Side-chain changes in a minibinder against an N-acetyltransferase

The target was an N-acetyltransferase from Acetobacteraceae.

Target sequence: MTDYCVREISLEDCLPIRQKVLWPSLGIDECRVAHDEDGSHYGVYISERIVGSASVFKVENDFFQIRKFAILPEMQGRGAGSFLLMHILQQIKDISSLRVVLDARLTAIGFYEKHGFMKQGSVFSKKSQKYIRMHKMS

Starting minibinder: GVSEEEVRRQLALYAFSFDLEVDDRRADTPEELGEVARDILARFMELAEGNPELRAAYPELERKLAEQIQDILAARAQ

This is the structural model for those sequences.
Amino acid sequence: MTDYCVREISLEDCLPIRQKVLWPSLGIDECRVAHDEDGSHYGVYISERIVGSASVFKVENDFFQIRKFAILPEMQGRGAGSFLLMHILQQIKDISSLRVVLDARLTAIGFYEKHGFMKQGSVFSKKSQKYIRMHKMS
Amino acid sequence: GVSEEEVRRQLALYAFSFDLEVDDRRADTPEELGEVARDILARFMELAEGNPELRAAYPELERKLAEQIQDILAARAQ
């Protein structure tokens, strides 16, 4: 039995994780993104310690985007990411037959493919990092 | 072809992606915002290749992104 737990959390609770994992050179309040006020934010915990977070945005009816999927470096490769992602996908599936998209770094393609995502379109860049859009049709 | 509903979904997705990429790229100036919009439009056109219904929606996406740029610039002028 895993001791991971996933909870829906506030935006304020996910900002430190974004800062530490994704934008360490920014202040925590600078880690806000467009549409955060309408997003659903999730944290994965060991006991009472948050070790990762992700945000889910409803783009249109039955269309969702996962963003800012981040696991603390010391917890990567230990199943926390899979546990968080599976919880989010189950929450979306409980609402409807859903279309879920995300932009994956090239190094993460295998992780998302293992969870049923498929590549869509061509590789593109955001600043100096390369991404590919991936989707899961449920 | 694709349905009108699917066209609407794709328009919404690409307009939403613009807002997120503005944040991801920290685009600040009108020129930088324009660069994000052009990249989004190019990816939409790639998706729409061979799909007349999606291709016909390009002017609407272009108009939505121009409006989003103006909204950002107006908010930053406050």

Every structure and binding outcome described here was predicted by computation, and none was measured in an assay.

1. The first step was D24E, in the binder's first helix, where Asp24 formed salt bridges with the target's Arg67, Lys68 and Lys126. Judged against the starting design, the change conferred greatly diminished predicted binding. The variant could not be placed on the target with confidence. Since the charge was unchanged, glutamate's extra methylene may have carried it out of position in this basic cluster.

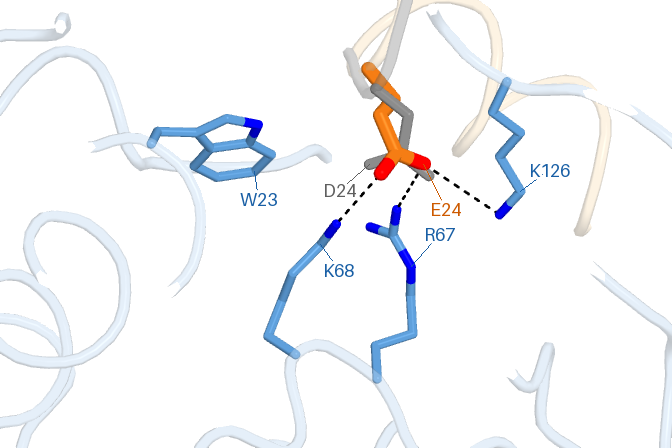
D24E, with the old side chain in gray, the new one in orange, and target residues Trp23, Arg67, Lys68 and Lys126 in blue. Here and below, any dashes link polar atoms that lie close in one sampled model; the discussion ignores those that don't recur across predictions.

2. In the second helix, R43Q replaced an arginine that lay against the target's Phe124. Once this change was made, the modelled interaction was severely undermined, and no reliable bound arrangement emerged. Arginine can lay its flat, positive end over an aromatic ring, an attraction that glutamine probably could not match.

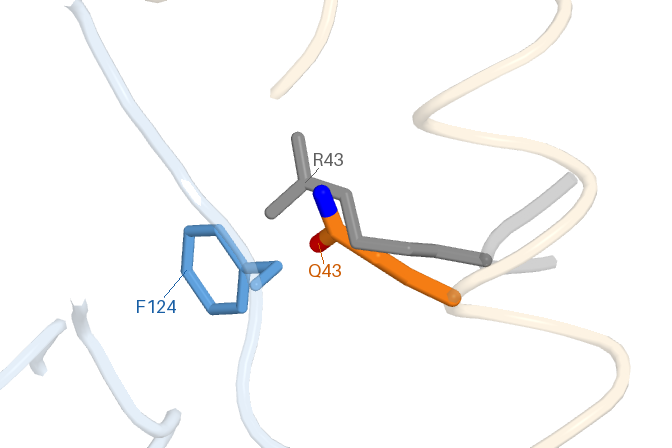
R43Q beside the target's Phe124.

3. Back in the first helix, L20Q replaced a leucine resting against the target's Ala34 and Arg67. Introduced into the binder, it gave an improved predicted affinity, and this variant became the working design. Gln20 stayed against Arg67, hydrogen-bonded to it through the backbone, and also bonded to target Gln65 and Asp103. Elsewhere, binder Phe16 reached target Gln65, and binder Glu21 gained a salt bridge with target Lys126. An amide likely suited this polar patch better than a hydrocarbon did.

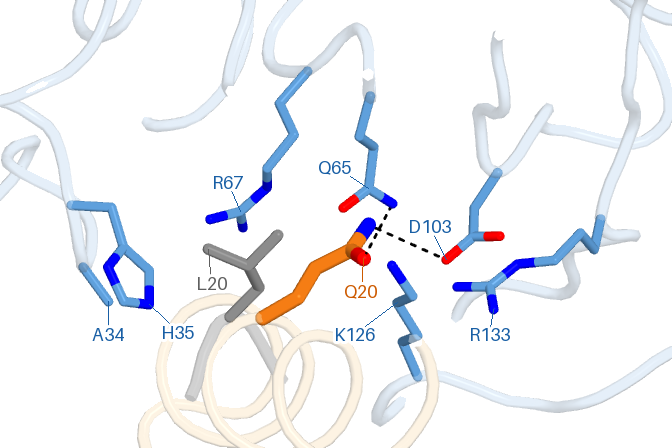
L20Q among target residues including Ala34, Gln65, Arg67 and Asp103.

4. R43Y put a tyrosine in place of binder Arg43, which touched the target's Phe124 and sat near the like charge of its Arg133. Versus the working design, the variant was predicted to be by far the weaker binder. Its position on the target was too uncertain for contacts to be read. Apparently, neither offering a ring nor removing a possible repulsion made up for losing arginine.

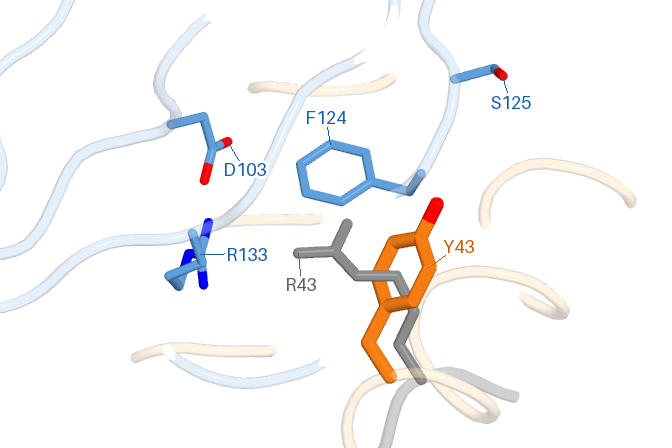
R43Y with target residues Asp103, Phe124, Ser125 and Arg133.

5. E21Y changed a first-helix glutamate that was salt-bridged to the target's Lys126 but also close to its negative Asp103. In sum, computed binding moved in neither direction, and Glu21 stayed. The tyrosine leaned on target Phe124 and Lys126, while binder Arg25 gained hydrogen bonds to the target backbone at Ser125 and Lys126. These gains may simply have offset the lost salt bridge.

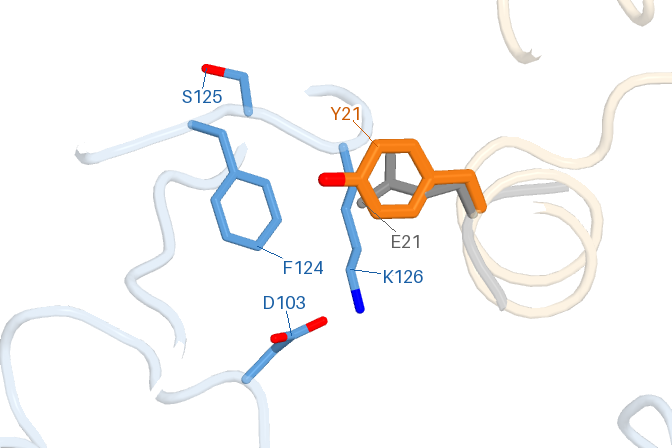
E21Y with target residues Asp103, Phe124, Ser125 and Lys126.

6. R25K came at the end of the first helix, where Arg25 only grazed the target's Ser125, Lys126 and Lys127. Had it been adopted, the target would have been held about equally tightly, according to the prediction. Lysine brushed the same residues, which suggested that either basic side chain could serve in so loose a contact.

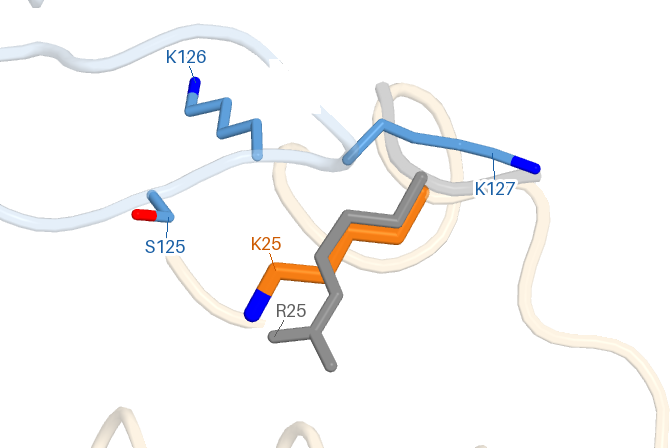
R25K near the target's Ser125, Lys126 and Lys127.

7. D23M replaced a first-helix aspartate that touched the target's Val33, hydrogen-bonded to its Ala34 backbone and formed a salt bridge with its Arg67. Judged against the working design, the change conferred diminished binding in the model. Methionine lay along target Arg32, Val33 and Ala34 without those polar bonds, and binder Asp24 lost its bridge to target Lys68. The added nonpolar contact probably did not repay these losses.

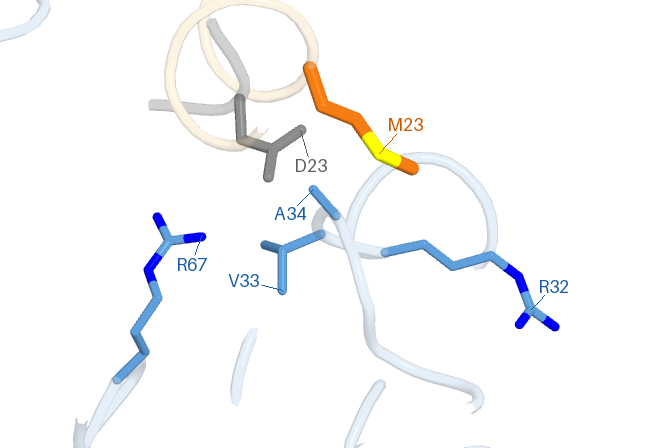
D23M with target residues Arg32, Val33, Ala34 and Arg67.

8. One helical turn earlier, D19N altered an aspartate that sat against the target's Ala34 and hydrogen-bonded to its His35. Once the change was made, the predicted interaction was badly undermined. Asn19 made only glancing contact with either residue. Because the two side chains are nearly the same size, the bond to histidine seemed to depend on the charged carboxylate.

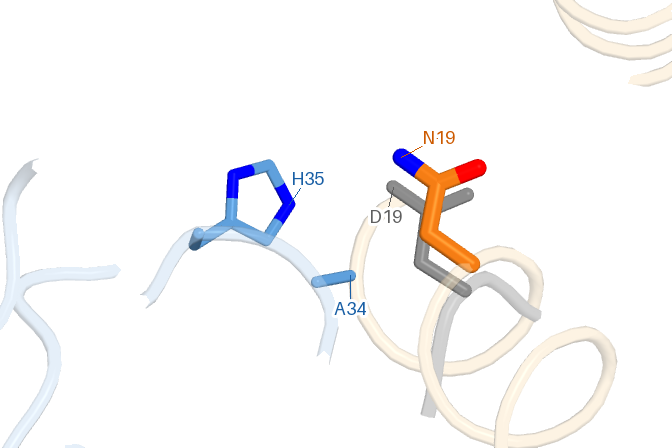
D19N beside the target's Ala34 and His35.

9. S17D, also in the first helix, replaced a serine that hydrogen-bonded to the target's Arg133. Introduced into the binder, it improved the computed affinity, and it joined L20Q in the working design. Asp17 formed a salt bridge with Arg133 and a hydrogen bond with target Gln65. Elsewhere, binder Glu46 engaged target Ser122 more fully, while binder Arg9 lost its bridge to target Asp62 and met target Arg99. Pairing with Arg133 likely outweighed the cost of approaching the target's acidic Asp103.

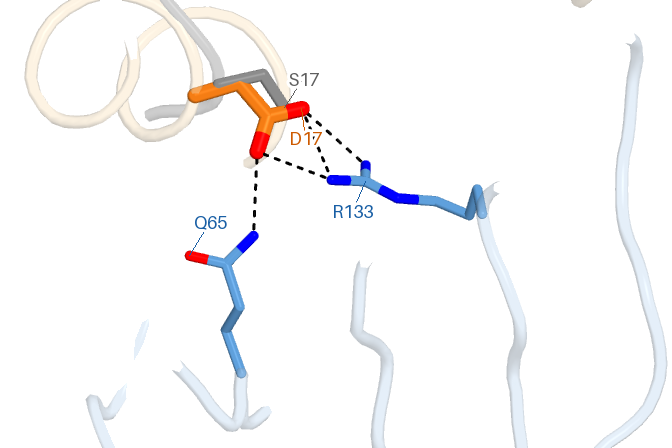
S17D with the target's Gln65 and Arg133.

10. E4P lay near the start of the first helix, where Glu4 had no lasting contact with the target. Versus the working design, the variant was predicted to be about as good a binder, and it was not kept. Proline also stayed clear of the target. It often breaks helices, but was probably tolerated here because a helix's first turn does not need its backbone amide hydrogens for helical bonds.

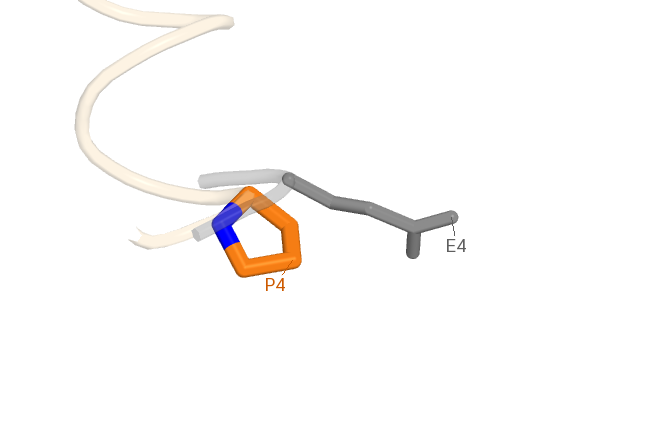
E4P, with no target residue near enough to be drawn.

11. R8N shortened a first-helix arginine that just brushed the target's Glu60. On balance, predicted binding went neither up nor down, so Arg8 remained. Asparagine found no regular partner on the target, and binder Glu46 lost some contact with target Ser122. Despite their opposite charges, Arg8 and Glu60 had apparently contributed little as a pair.

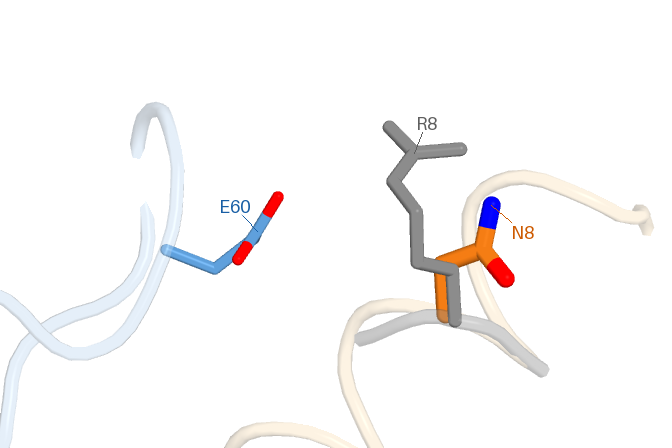
R8N near the target's Glu60.

12. R55L was in the third helix, at an arginine that did not consistently reach the target. Had this change been adopted, the expected hold on the target would have been much the same. Leucine did not engage the target either, so the position presumably lay outside the binding surface.

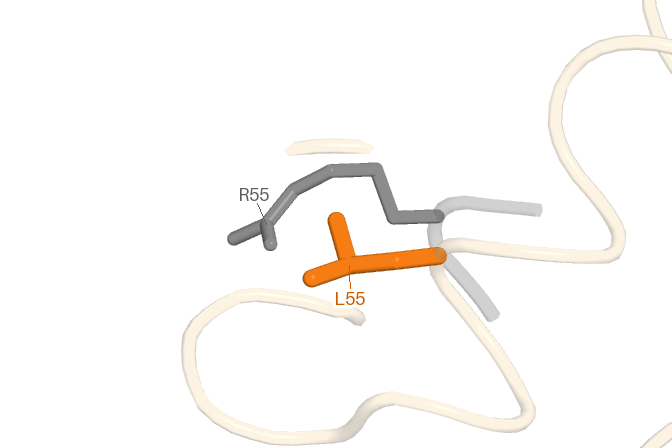
R55L, with no target residue within drawing range.

13. L13F enlarged a first-helix leucine nestled among the target's Val59, Phe63 and Val101. Judged against the working design, it conferred reduced predicted binding. Phenylalanine kept those neighbours and added target Gln65 and Arg133, but binder Arg9 lost touch with target Arg99, and binder Arg43 now sat near the like charge of Arg133. The ring may have been too bulky for this hydrophobic patch, shifting the way the binder sat.

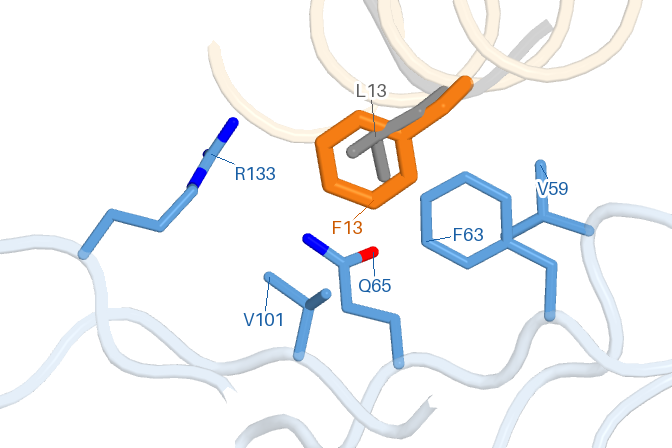
L13F among target residues Val59, Phe63, Gln65, Val101 and Arg133.

14. R43E reversed the charge of the second-helix arginine that rested on the target's Phe124. Once it was made, the computed interaction was sharply weakened. Glutamate still met the ring, but binder Glu46 lost its bond to the target's Ser122 backbone, and target Lys126 switched its salt bridge from binder Asp24 to binder Glu21. Merely touching Phe124 seemed insufficient, perhaps because a negative group is a poor partner for an aromatic face.

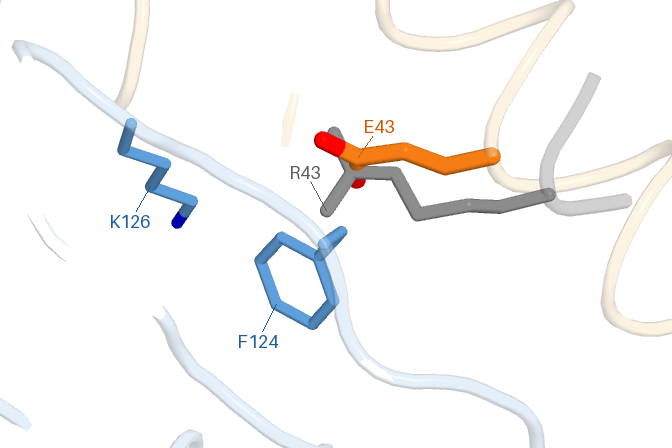
R43E with the target's Phe124 and Lys126.

15. R26M fell in the loop after the first helix, where binder Arg26 leaned on the target's Leu26 and hydrogen-bonded to its Glu30 backbone. Introduced into the binder, it left the predicted affinity roughly conserved, and the arginine was retained. Methionine kept the Leu26 contact without the hydrogen bond, which suggested that the bond was dispensable.

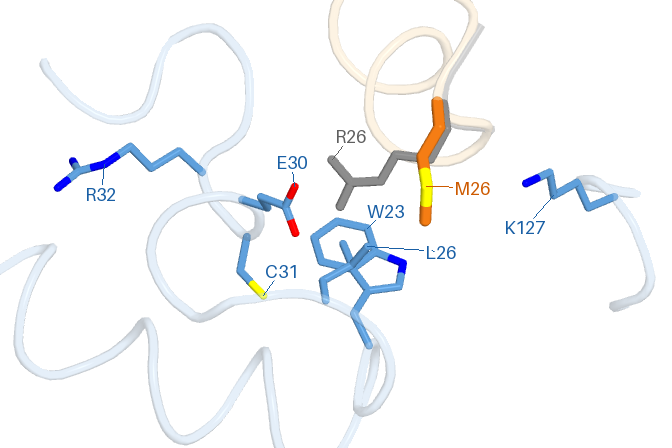
R26M with target residues including Trp23, Leu26 and Glu30.

16. R43L offered the target's Phe124 a purely hydrophobic neighbour in place of binder Arg43. Versus the working design, this variant was modelled as a much weaker binder. Leucine did contact the ring, yet target Lys126 again traded its bridge with binder Asp24 for one with binder Glu21. Taken with the amide, aromatic and acidic replacements, this pointed to a need for arginine's reach, its positive charge, or both.

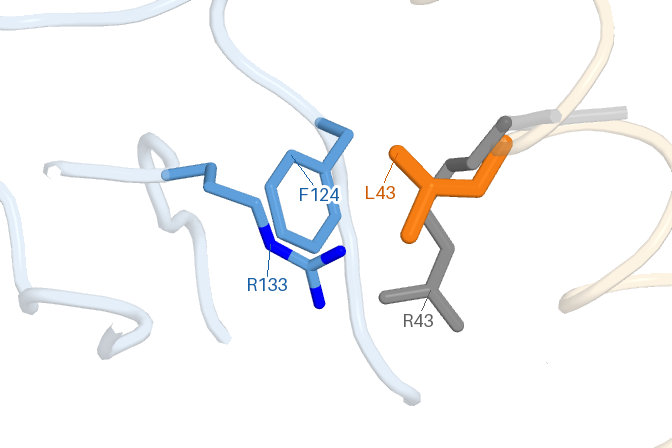
R43L with the target's Phe124 and Arg133.

17. R26G removed the side chain of the loop arginine that contacted the target's Leu26 and the backbone of its Glu30. The direction of predicted binding was downward. Glycine made no persistent contact, and binder Arg9 parted from target Arg99. Since methionine had been tolerated, the likely cost was the lost contact with Leu26, or the greater flexibility that glycine gives a loop.

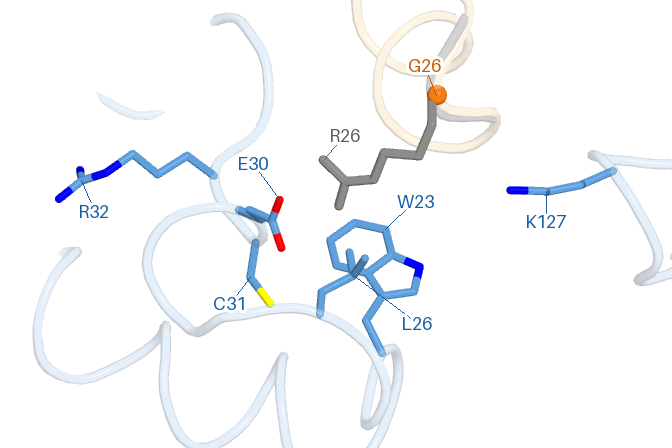
R26G with target residues including Trp23, Leu26 and Glu30.

18. E46R reversed the charge of a second-helix glutamate that lay against the target's Ser122 and hydrogen-bonded to both its side chain and its backbone. Had it been adopted, the target would have been held far more weakly, by the prediction. Arginine only skimmed target Ser122, Val123 and Phe124, and binder Asp24 lost its bridge to target Lys126. The serine probably needed a hydrogen-bond acceptor, which arginine's side chain could not supply.

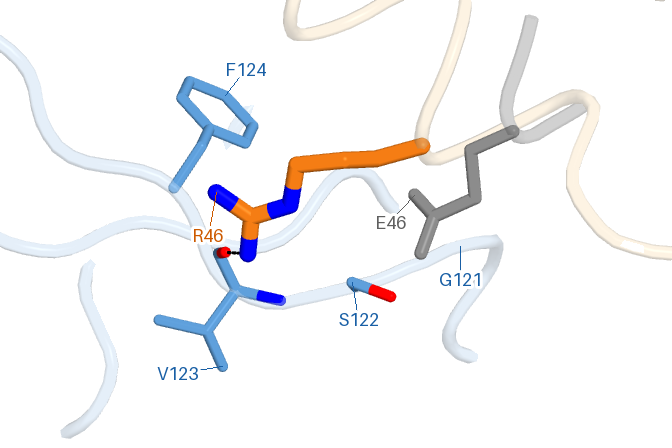
E46R with target residues Gly121, Ser122, Val123 and Phe124.

19. D24N neutralized the first-helix aspartate that bridged to the target's Arg67, Lys68 and Lys126. Judged against the working design, it conferred much poorer computed binding. Those salt bridges all vanished, leaving Asn24 with a hydrogen bond from its backbone to target Lys127. Together with D24E, this implied that the site required both a negative charge and a short side chain.

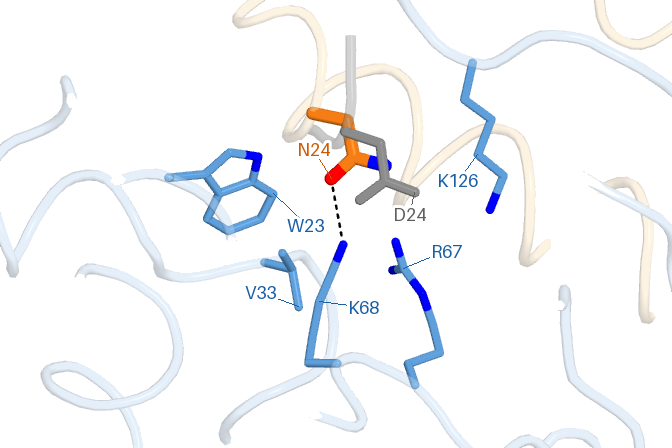
D24N with target residues Trp23, Val33, Arg67, Lys68 and Lys126.

The best design overall carried L20Q and S17D. It was predicted to bind far better than the starting design, and its interface was modelled with confidence.

Final sequence: GVSEEEVRRQLALYAFDFDQEVDDRRADTPEELGEVARDILARFMELAEGNPELRAAYPELERKLAEQIQDILAARAQ

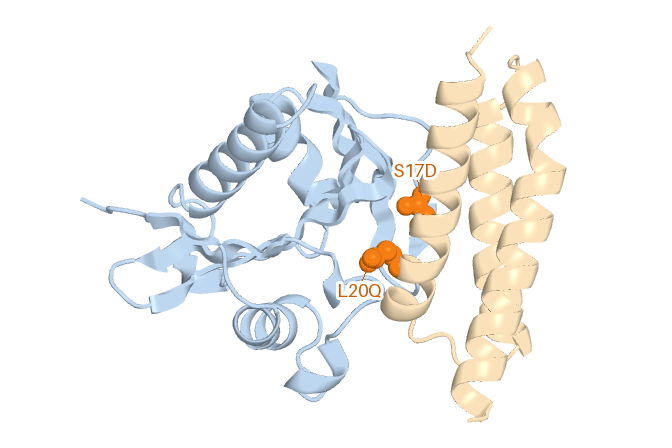
The whole final complex, with the target in pale blue, the binder in pale orange and the side chains that differ from the start as orange spheres.

So what did this target want from a binder? Along the first helix, the predictions favored closely matched polar side chains: Asp24 for the target's Arg67, Lys68 and Lys126, Asp19 for its His35, Asp23 for its Ala34 backbone, and Asp17 for its Arg133 and Gln65. They preferred glutamine to leucine at binder position 20, although its partners shifted, and in the final design it hydrogen-bonded to the target's Arg67 and Ala34 backbone. For the target's hydrophobic patch of Val59, Phe63 and Val101, they favored leucine over phenylalanine at position 13. Binder Phe16 lay against target Phe57 and Val59, but was never varied.

Beyond that helix, the predictions favored Arg43 against the target's Phe124, Glu46 bonded to its Ser122, and a long side chain at binder position 26 to reach its Leu26. Binder positions 4, 8, 21, 25 and 55 each tolerated the one replacement tried, without a predicted gain. The changes to avoid most, by these predictions, were neutralizing Asp19 or Asp24, lengthening Asp24, replacing Arg43 and reversing the charge of Glu46. Methionine at 23, phenylalanine at 13 and glycine at 26 carried smaller but clear predicted costs.